Client: Which surface of the target does the binder cover? The target is a bacterial DUF1905 domain-containing protein, and the binder is an 88-residue minibinder.

Target sequence: VLKMPQVVCSVGEIFPGMHCLWVPDETVNSFGKQKRVIATAAKLQWHCAFNKSKTHGYYIYLNKEKFKELNLKNGSKIKIDFKADTTDLQ

Starting binder: SKKEKKLKNKAIMKKILEEMLKILKRSGSPEKERQLRSERKTFQNVAKNMSKDELRDMLEMILNAFDMPEDDRKYLMRLFDEDIKKKQ

Structure prediction before any mutation:
């Protein structure tokens, strides 16, 4: 396979009550300096950014809507496809 | 005191989020505006128990999550840095 398959991310909380997906370091590193990405999971696609936690590695924030729509719970694992987001910010 | 720090943190976050809402309204970003309104109480409550460094990290993550343009990020971070330094 010339393209990497979907990445498995664990669901957690970056801060109490604020959910995130923990992203493997190798995945984030494969994007180099590009931190803005488009995530795809099941039927849902959204813009997000890789963030670095000082103690836990890289993550993307999940707002309440995404957490609910994806039917996630803390500790869940979910397969995500990440693409670089080259859209201009306005 | 601990109570005074929690109230200061909440007040600083509330003020920054209000400025962020103004920016989103002016830029014609109604979906982002709606999303921020739905989450801002959570952000304010979580902020209460944070150190200054943690609060800054959370604000940067919020700005990333809402795809804020670089100039707006710089403005909001400067307001944050000024408020965190204020005696109150």

Consultant: Its second and third helices lie across the target's F15, M18, Y59 and Y61, a hydrophobic and aromatic patch bordered by K64, E65, N51 and K54. A binder loop reaches the target's R36 and L89. Every structure and change in binding here is predicted, not measured.

Client: The first round changes the binder's E to A at position 31 and E to P at position 39. True or false: predicted binding changes very little.

Consultant: False; it deteriorates sharply. In the second helix, A31 removes a like charge near the target's E65, but P39 gives up E39's hydrogen bond to target Y61 and its contact with N63. The binder's R34 also loses its salt bridge to E65. Proline may additionally distort the helix.

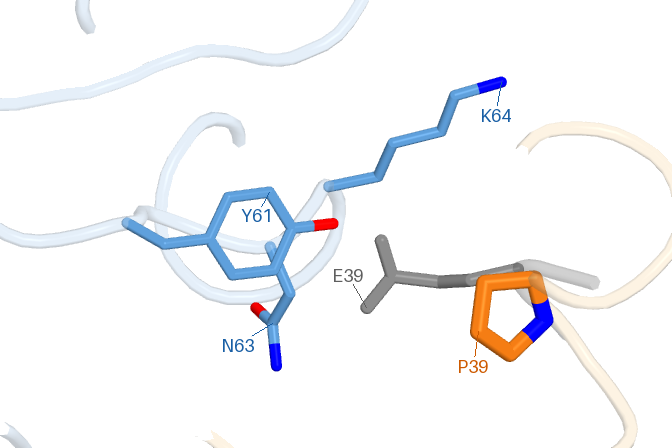
E to P at position 39 near target Y61, N63 and K64, with the old side chain gray, the new one orange and target residues blue. Throughout, dashed lines are the polar contacts of just the one model drawn; a bond that most other predictions lack is treated as absent in the text.

Client: Do R to Y at position 34 and M to F at position 61 render the binder less effective than the incumbent, our best design so far?

Consultant: Yes, far less, by prediction. R34 pairs with the target's E65, and M61, in the third helix, nestles among target F15, N51, Y59 and Y61. Lost charge or a rigid ring could hurt, but the variant cannot be placed reliably enough to tell.

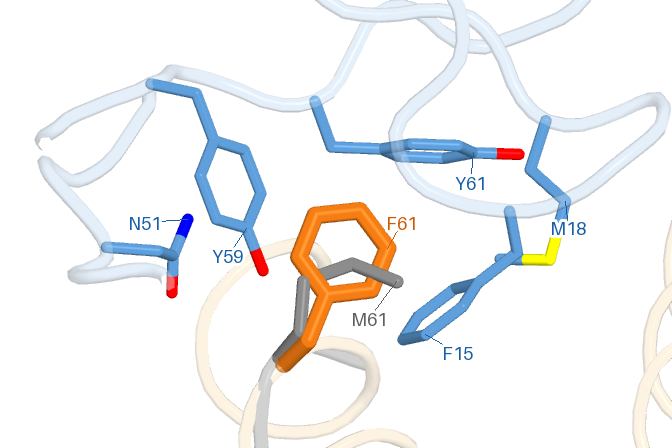
M to F at position 61, overlaid on the earlier pose, with target F15, M18, N51, Y59 and Y61.

Client: With E to K at position 31 alone, does the binder retain less affinity?

Consultant: No, its predicted affinity is about the same. The like charge beside the target's E65 goes, but K31 finds no lasting partner. Binder D53 gains a salt bridge to target K54, to no evident benefit. The original design stays.

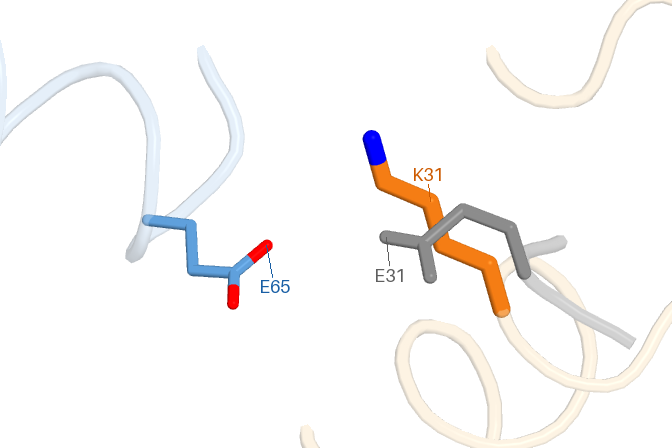
E to K at position 31, with target E65.

Client: Take E to F at position 39, M to F at position 61 and P to S at position 69. True or false: little changes.

Consultant: False; modelled binding falls steeply, and the binder sits differently. F39 meets the target's F15 instead of Y61 and N63, F61 lies against target F15, G17 and M18, and S69 has no stable contact. The new hydrophobic contacts apparently cannot replace the original arrangement.

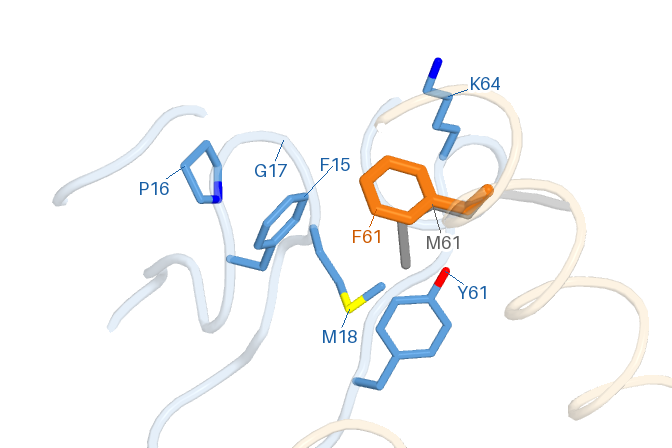
M to F at position 61, with the old binder overlaid on the new pose, near target F15, G17, M18 and Y61.

Client: Does P to S at position 69, by itself, render the binder less effective?

Consultant: No, it is predicted to be more effective, and becomes the incumbent. Both residues only graze the target's L89, so contacts do not explain the gain. Serine may let this loop settle more comfortably.

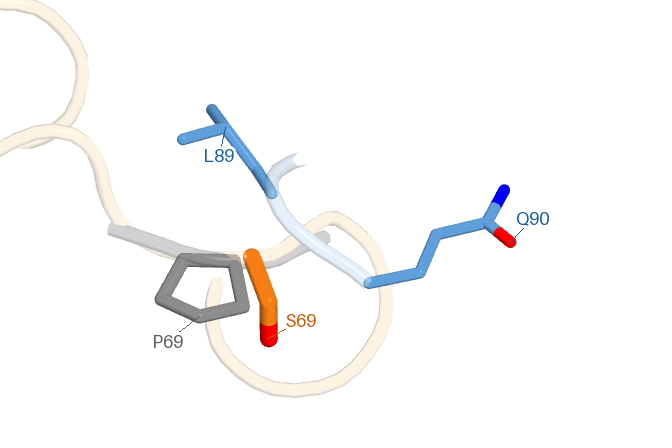
P to S at position 69, with target L89 and Q90.

Client: Does a variant with R to L at position 34, E to R at position 39 and S to T at position 69 retain less affinity?

Consultant: Yes, less is expected. T69 reaches the target's L89 and Q90, but L34 drops the salt bridge to E65. R39 abandons target Y61 and brings a positive charge near K64, which probably repels it.

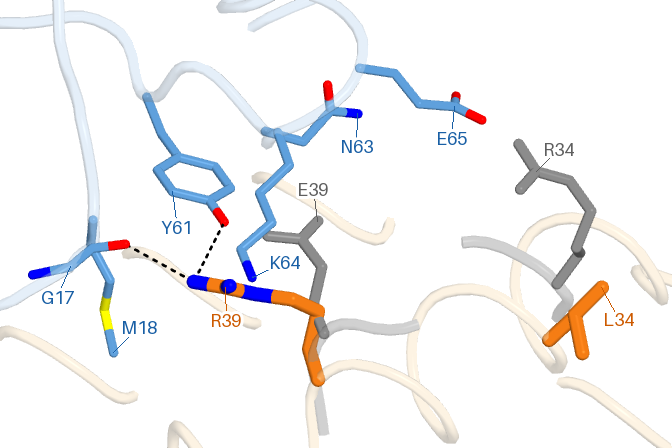
E to R at position 39 and R to L at position 34, near target Y61, N63, K64 and E65.

Client: Now F to D at position 43, D to N at position 53 and N to R at position 64. True or false: binding is much as before.

Consultant: False; the prediction is far worse, with no trustworthy placement. In the incumbent, F43 rests on the target's M18 and Y61, D53 skims K54, and N64 hydrogen-bonds to N51. Burying aspartate in a greasy patch is a plausible cost, though these substitutions are not separated.

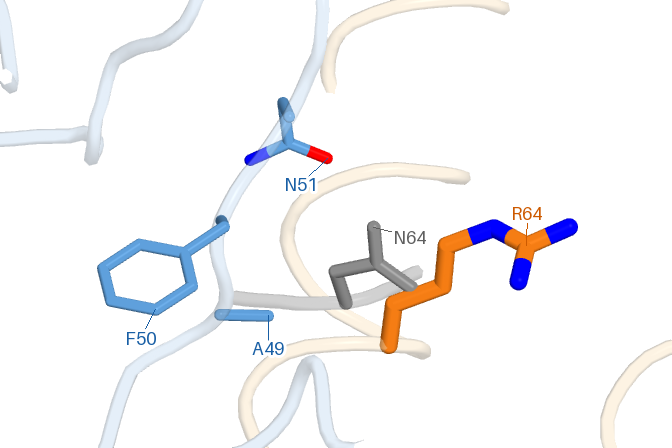
N to R at position 64, with target A49, F50 and N51.

Client: Do F to M at position 43 and V to L at position 46 make the binder less effective?

Consultant: Yes, much less in the model. In the second helix, M43 keeps the target's M18 but loses Y61, while L46 keeps M18 and trades F15 for P16. Hydrophobicity alone seems insufficient; shape probably matters too.

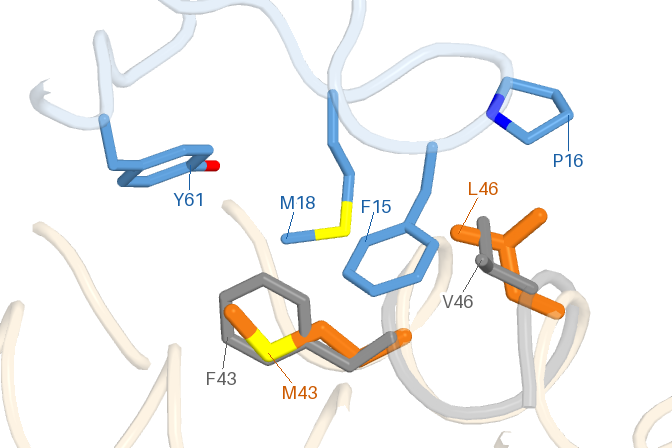
V to L at position 46 and F to M at position 43, with target F15, P16, M18 and Y61.

Client: Is less affinity retained with E to D at position 39, F to L at position 43 and V to T at position 46?

Consultant: Yes, far less is predicted. D39 still hydrogen-bonds to the target's Y61, and T46 bonds to the backbone of P16. Yet neither D39 nor L43 lies against Y61 as its predecessor does, suggesting that hydrogen bonds cannot make up for that lost fit.

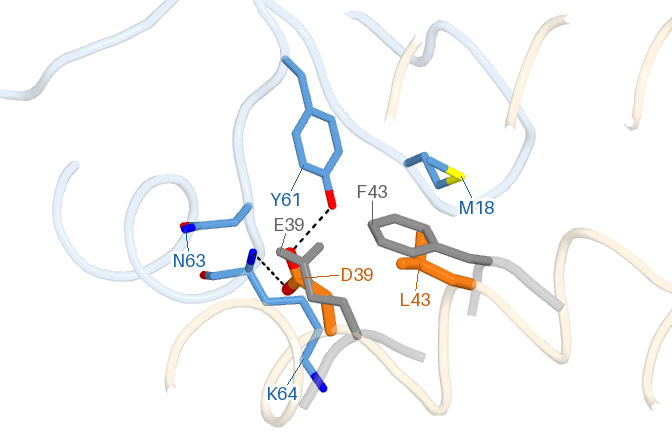
E to D at position 39 and F to L at position 43, with target M18, Y61, N63 and K64.

Client: True or false: M to L at position 58 changes binding very little.

Consultant: True, as computed. From the third helix, leucine covers the target's F15 and M18 just as methionine does, consistent with their similar bulk. The incumbent keeps M58.

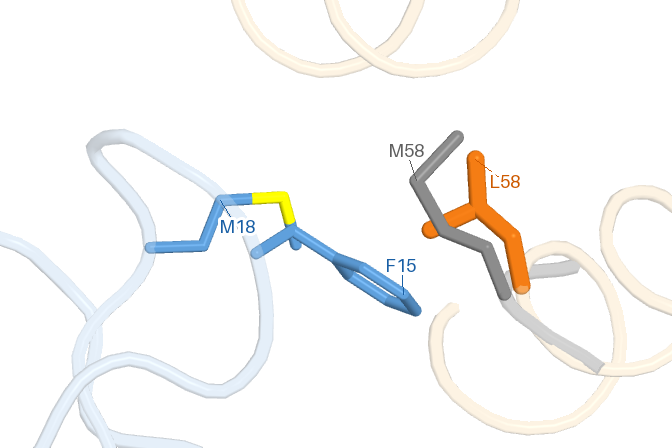
M to L at position 58, with target F15 and M18.

Client: Do R to V at position 34, E to D at position 39 and S to D at position 69 leave the binder less effective?

Consultant: Yes, predicted binding drops heavily. V34 cannot pair with the target's E65, and D69 has no steady partner. D39 keeps the hydrogen bond to target Y61 but loses the snug contact with Y61 and N63, perhaps for lack of reach.

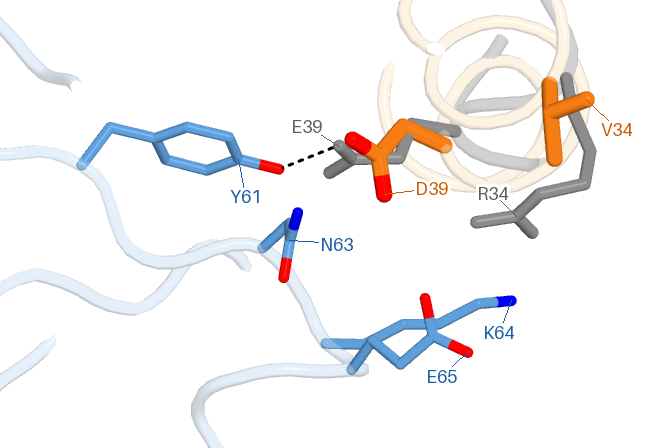
E to D at position 39 and R to V at position 34, with target Y61, N63, K64 and E65.

Client: Does the variant with M to L at position 50 and S to V at position 69 retain less affinity?

Consultant: No, it is predicted to hold more, and takes over as incumbent. Both sit in loops. L50 preserves contact with the target's F15, while V69 settles against L89 and Q90, where serine only brushes L89. That added burial may help, but neither substitution is tested alone.

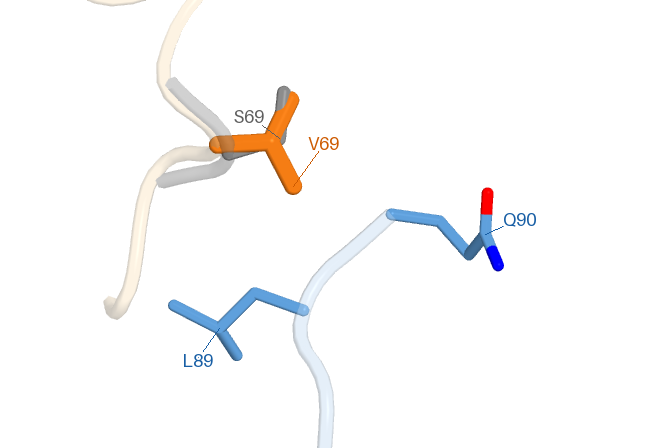
S to V at position 69, with target L89 and Q90.

Client: True or false: M to V at position 58 makes little difference.

Consultant: False; computed binding deteriorates. Valine still touches the target's F15 but loses M18. Since leucine reaches both and is tolerated, side-chain length probably matters here.

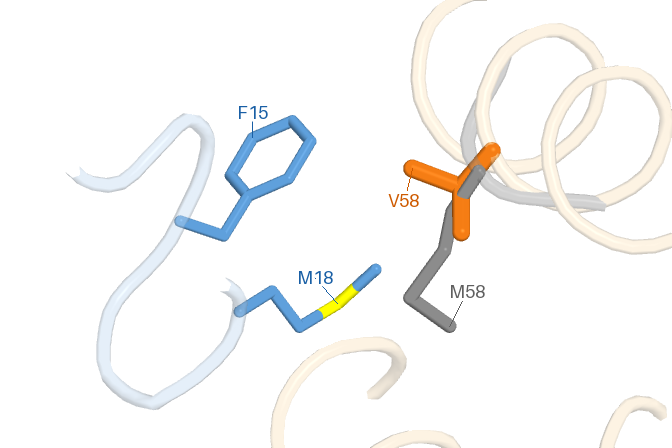
M to V at position 58, with target F15 and M18.

Client: Do M to I at position 58 and M to F at position 61 render the binder less effective?

Consultant: Yes, the model rates it far lower and finds no dependable placement. M58's contacts with target F15 and M18, and M61's with N51, Y59 and Y61, therefore cannot be followed. Each design carrying F61 so far fares badly, hinting at crowding, though it never appears alone.

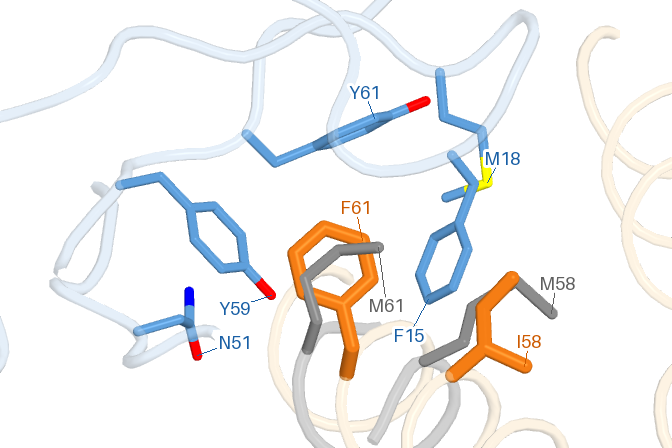
M to F at position 61 and M to I at position 58, with target F15, M18, N51, Y59 and Y61.

Client: Is less affinity retained with V to A at position 46, M to T at position 61 and D to E at position 67?

Consultant: No, more is predicted, making this the incumbent. T61 gives up the target's N51 but stays against Y59 and Y61, adding a hydrogen bond to Y59. A46 keeps target M18 and swaps F15 for P16. E67 preserves the salt bridge to R36, though near the like-charged D85. Binder T42 and I62 now touch target G17 and M18 respectively, so smaller side chains may allow closer seating. The credit belongs to the set.

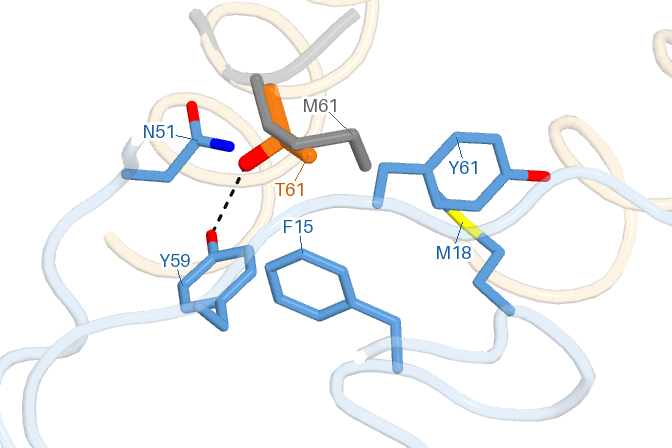
M to T at position 61, with target F15, M18, N51, Y59 and Y61.

Client: Consider Q to F at position 35, L to F at position 50 and M to K at position 58. True or false: binding hardly changes.

Consultant: False; expected binding is far poorer, and the placement is uncertain. Q35 only skirts the target's N63 and E65, whereas L50 and M58 cover F15. Lysine would put charge against target F15 and M18, a likely penalty, though either new ring could contribute.

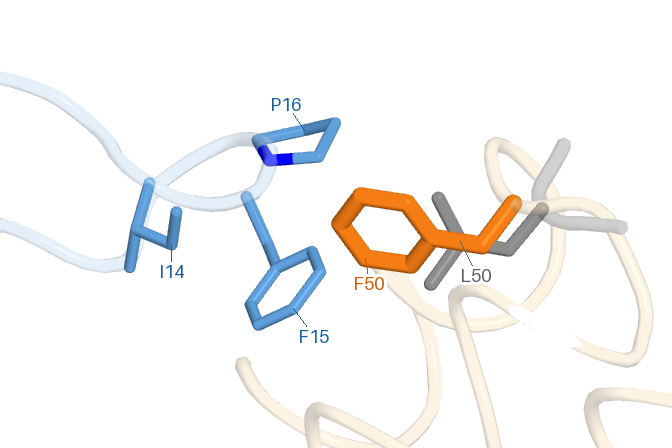
L to F at position 50, overlaid on the earlier pose, with target I14, F15 and P16.

Client: Do E to P at position 39, F to N at position 43 and A to G at position 46 make the binder less effective?

Consultant: Yes, far less, as modelled. P39 loses the hydrogen bonds to the target's Y61 and K64 backbone, N43 keeps only M18, and G46 scarcely reaches P16. Proline and glycine may also destabilize the second helix.

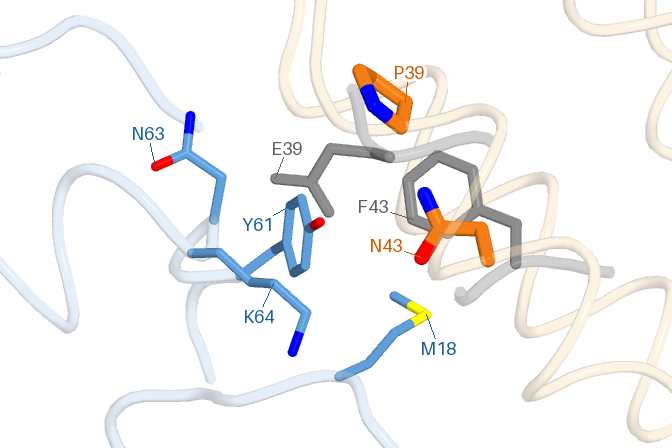
E to P at position 39 and F to N at position 43, with target M18, Y61, N63 and K64.

Client: With E to S at position 39, M to I at position 58 and I to F at position 62, is less affinity retained?

Consultant: Yes, much less is predicted, and the pose shifts. S39 leaves the target's Y61 for F15, I58 moves from F15 and M18 to Y61, and F62 adds F15 to its M18 contact. Losing E39's hydrogen bonds may unmoor the helix, or the added ring may displace it.

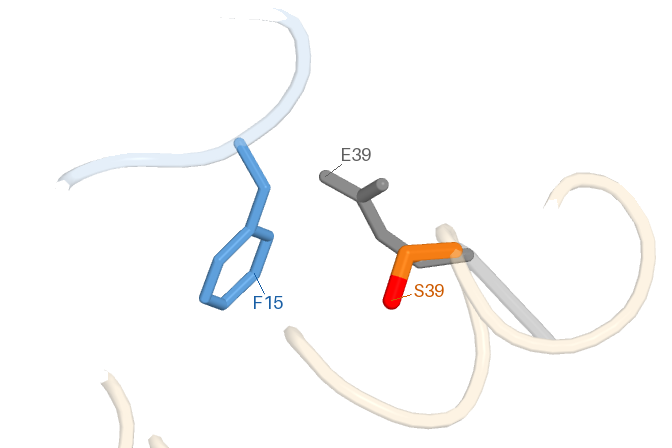
E to S at position 39, with the old binder overlaid on the new pose, near target F15.

Client: Which design is best overall?

Consultant: The incumbent, carrying A46, L50, T61, E67 and V69. Its predicted binding is far better than the starting design's, and its interface is modelled with confidence.

Final binder: SKKEKKLKNKAIMKKILEEMLKILKRSGSPEKERQLRSERKTFQNAAKNLSKDELRDMLETILNAFEMVEDDRKYLMRLFDEDIKKKQ

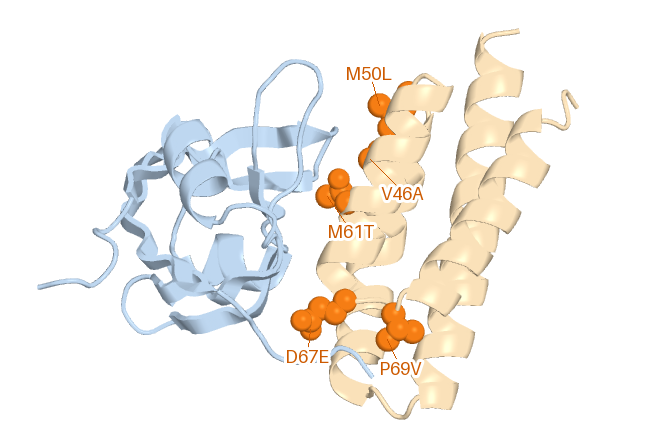
The final complex, with the target pale blue, the binder pale orange and side chains differing from the start as orange spheres.

Client: What does this target want from a binder?

Consultant: The predictions favor close hydrophobic cover of the target's F15, M18 and Y61: phenylalanine at binder position 43, methionine or leucine at 58, and leucine at 50. They favor glutamate at 39, bonding to target Y61 and the K64 backbone, and arginine at 34, pairing with E65. Every design replacing R34, E39 or F43 ranks lower, although always with other substitutions present.

They also favor, in combination, alanine at 46, threonine at 61 facing target Y59, and glutamate at 67 facing R36, with valine at 69 against L89 and Q90. The charge at binder position 31 seems to matter little. They disfavor valine at 58 and, less conclusively, phenylalanine at 61, proline in the second helix, positive charge beside target K64, and charged side chains on the hydrophobic patch.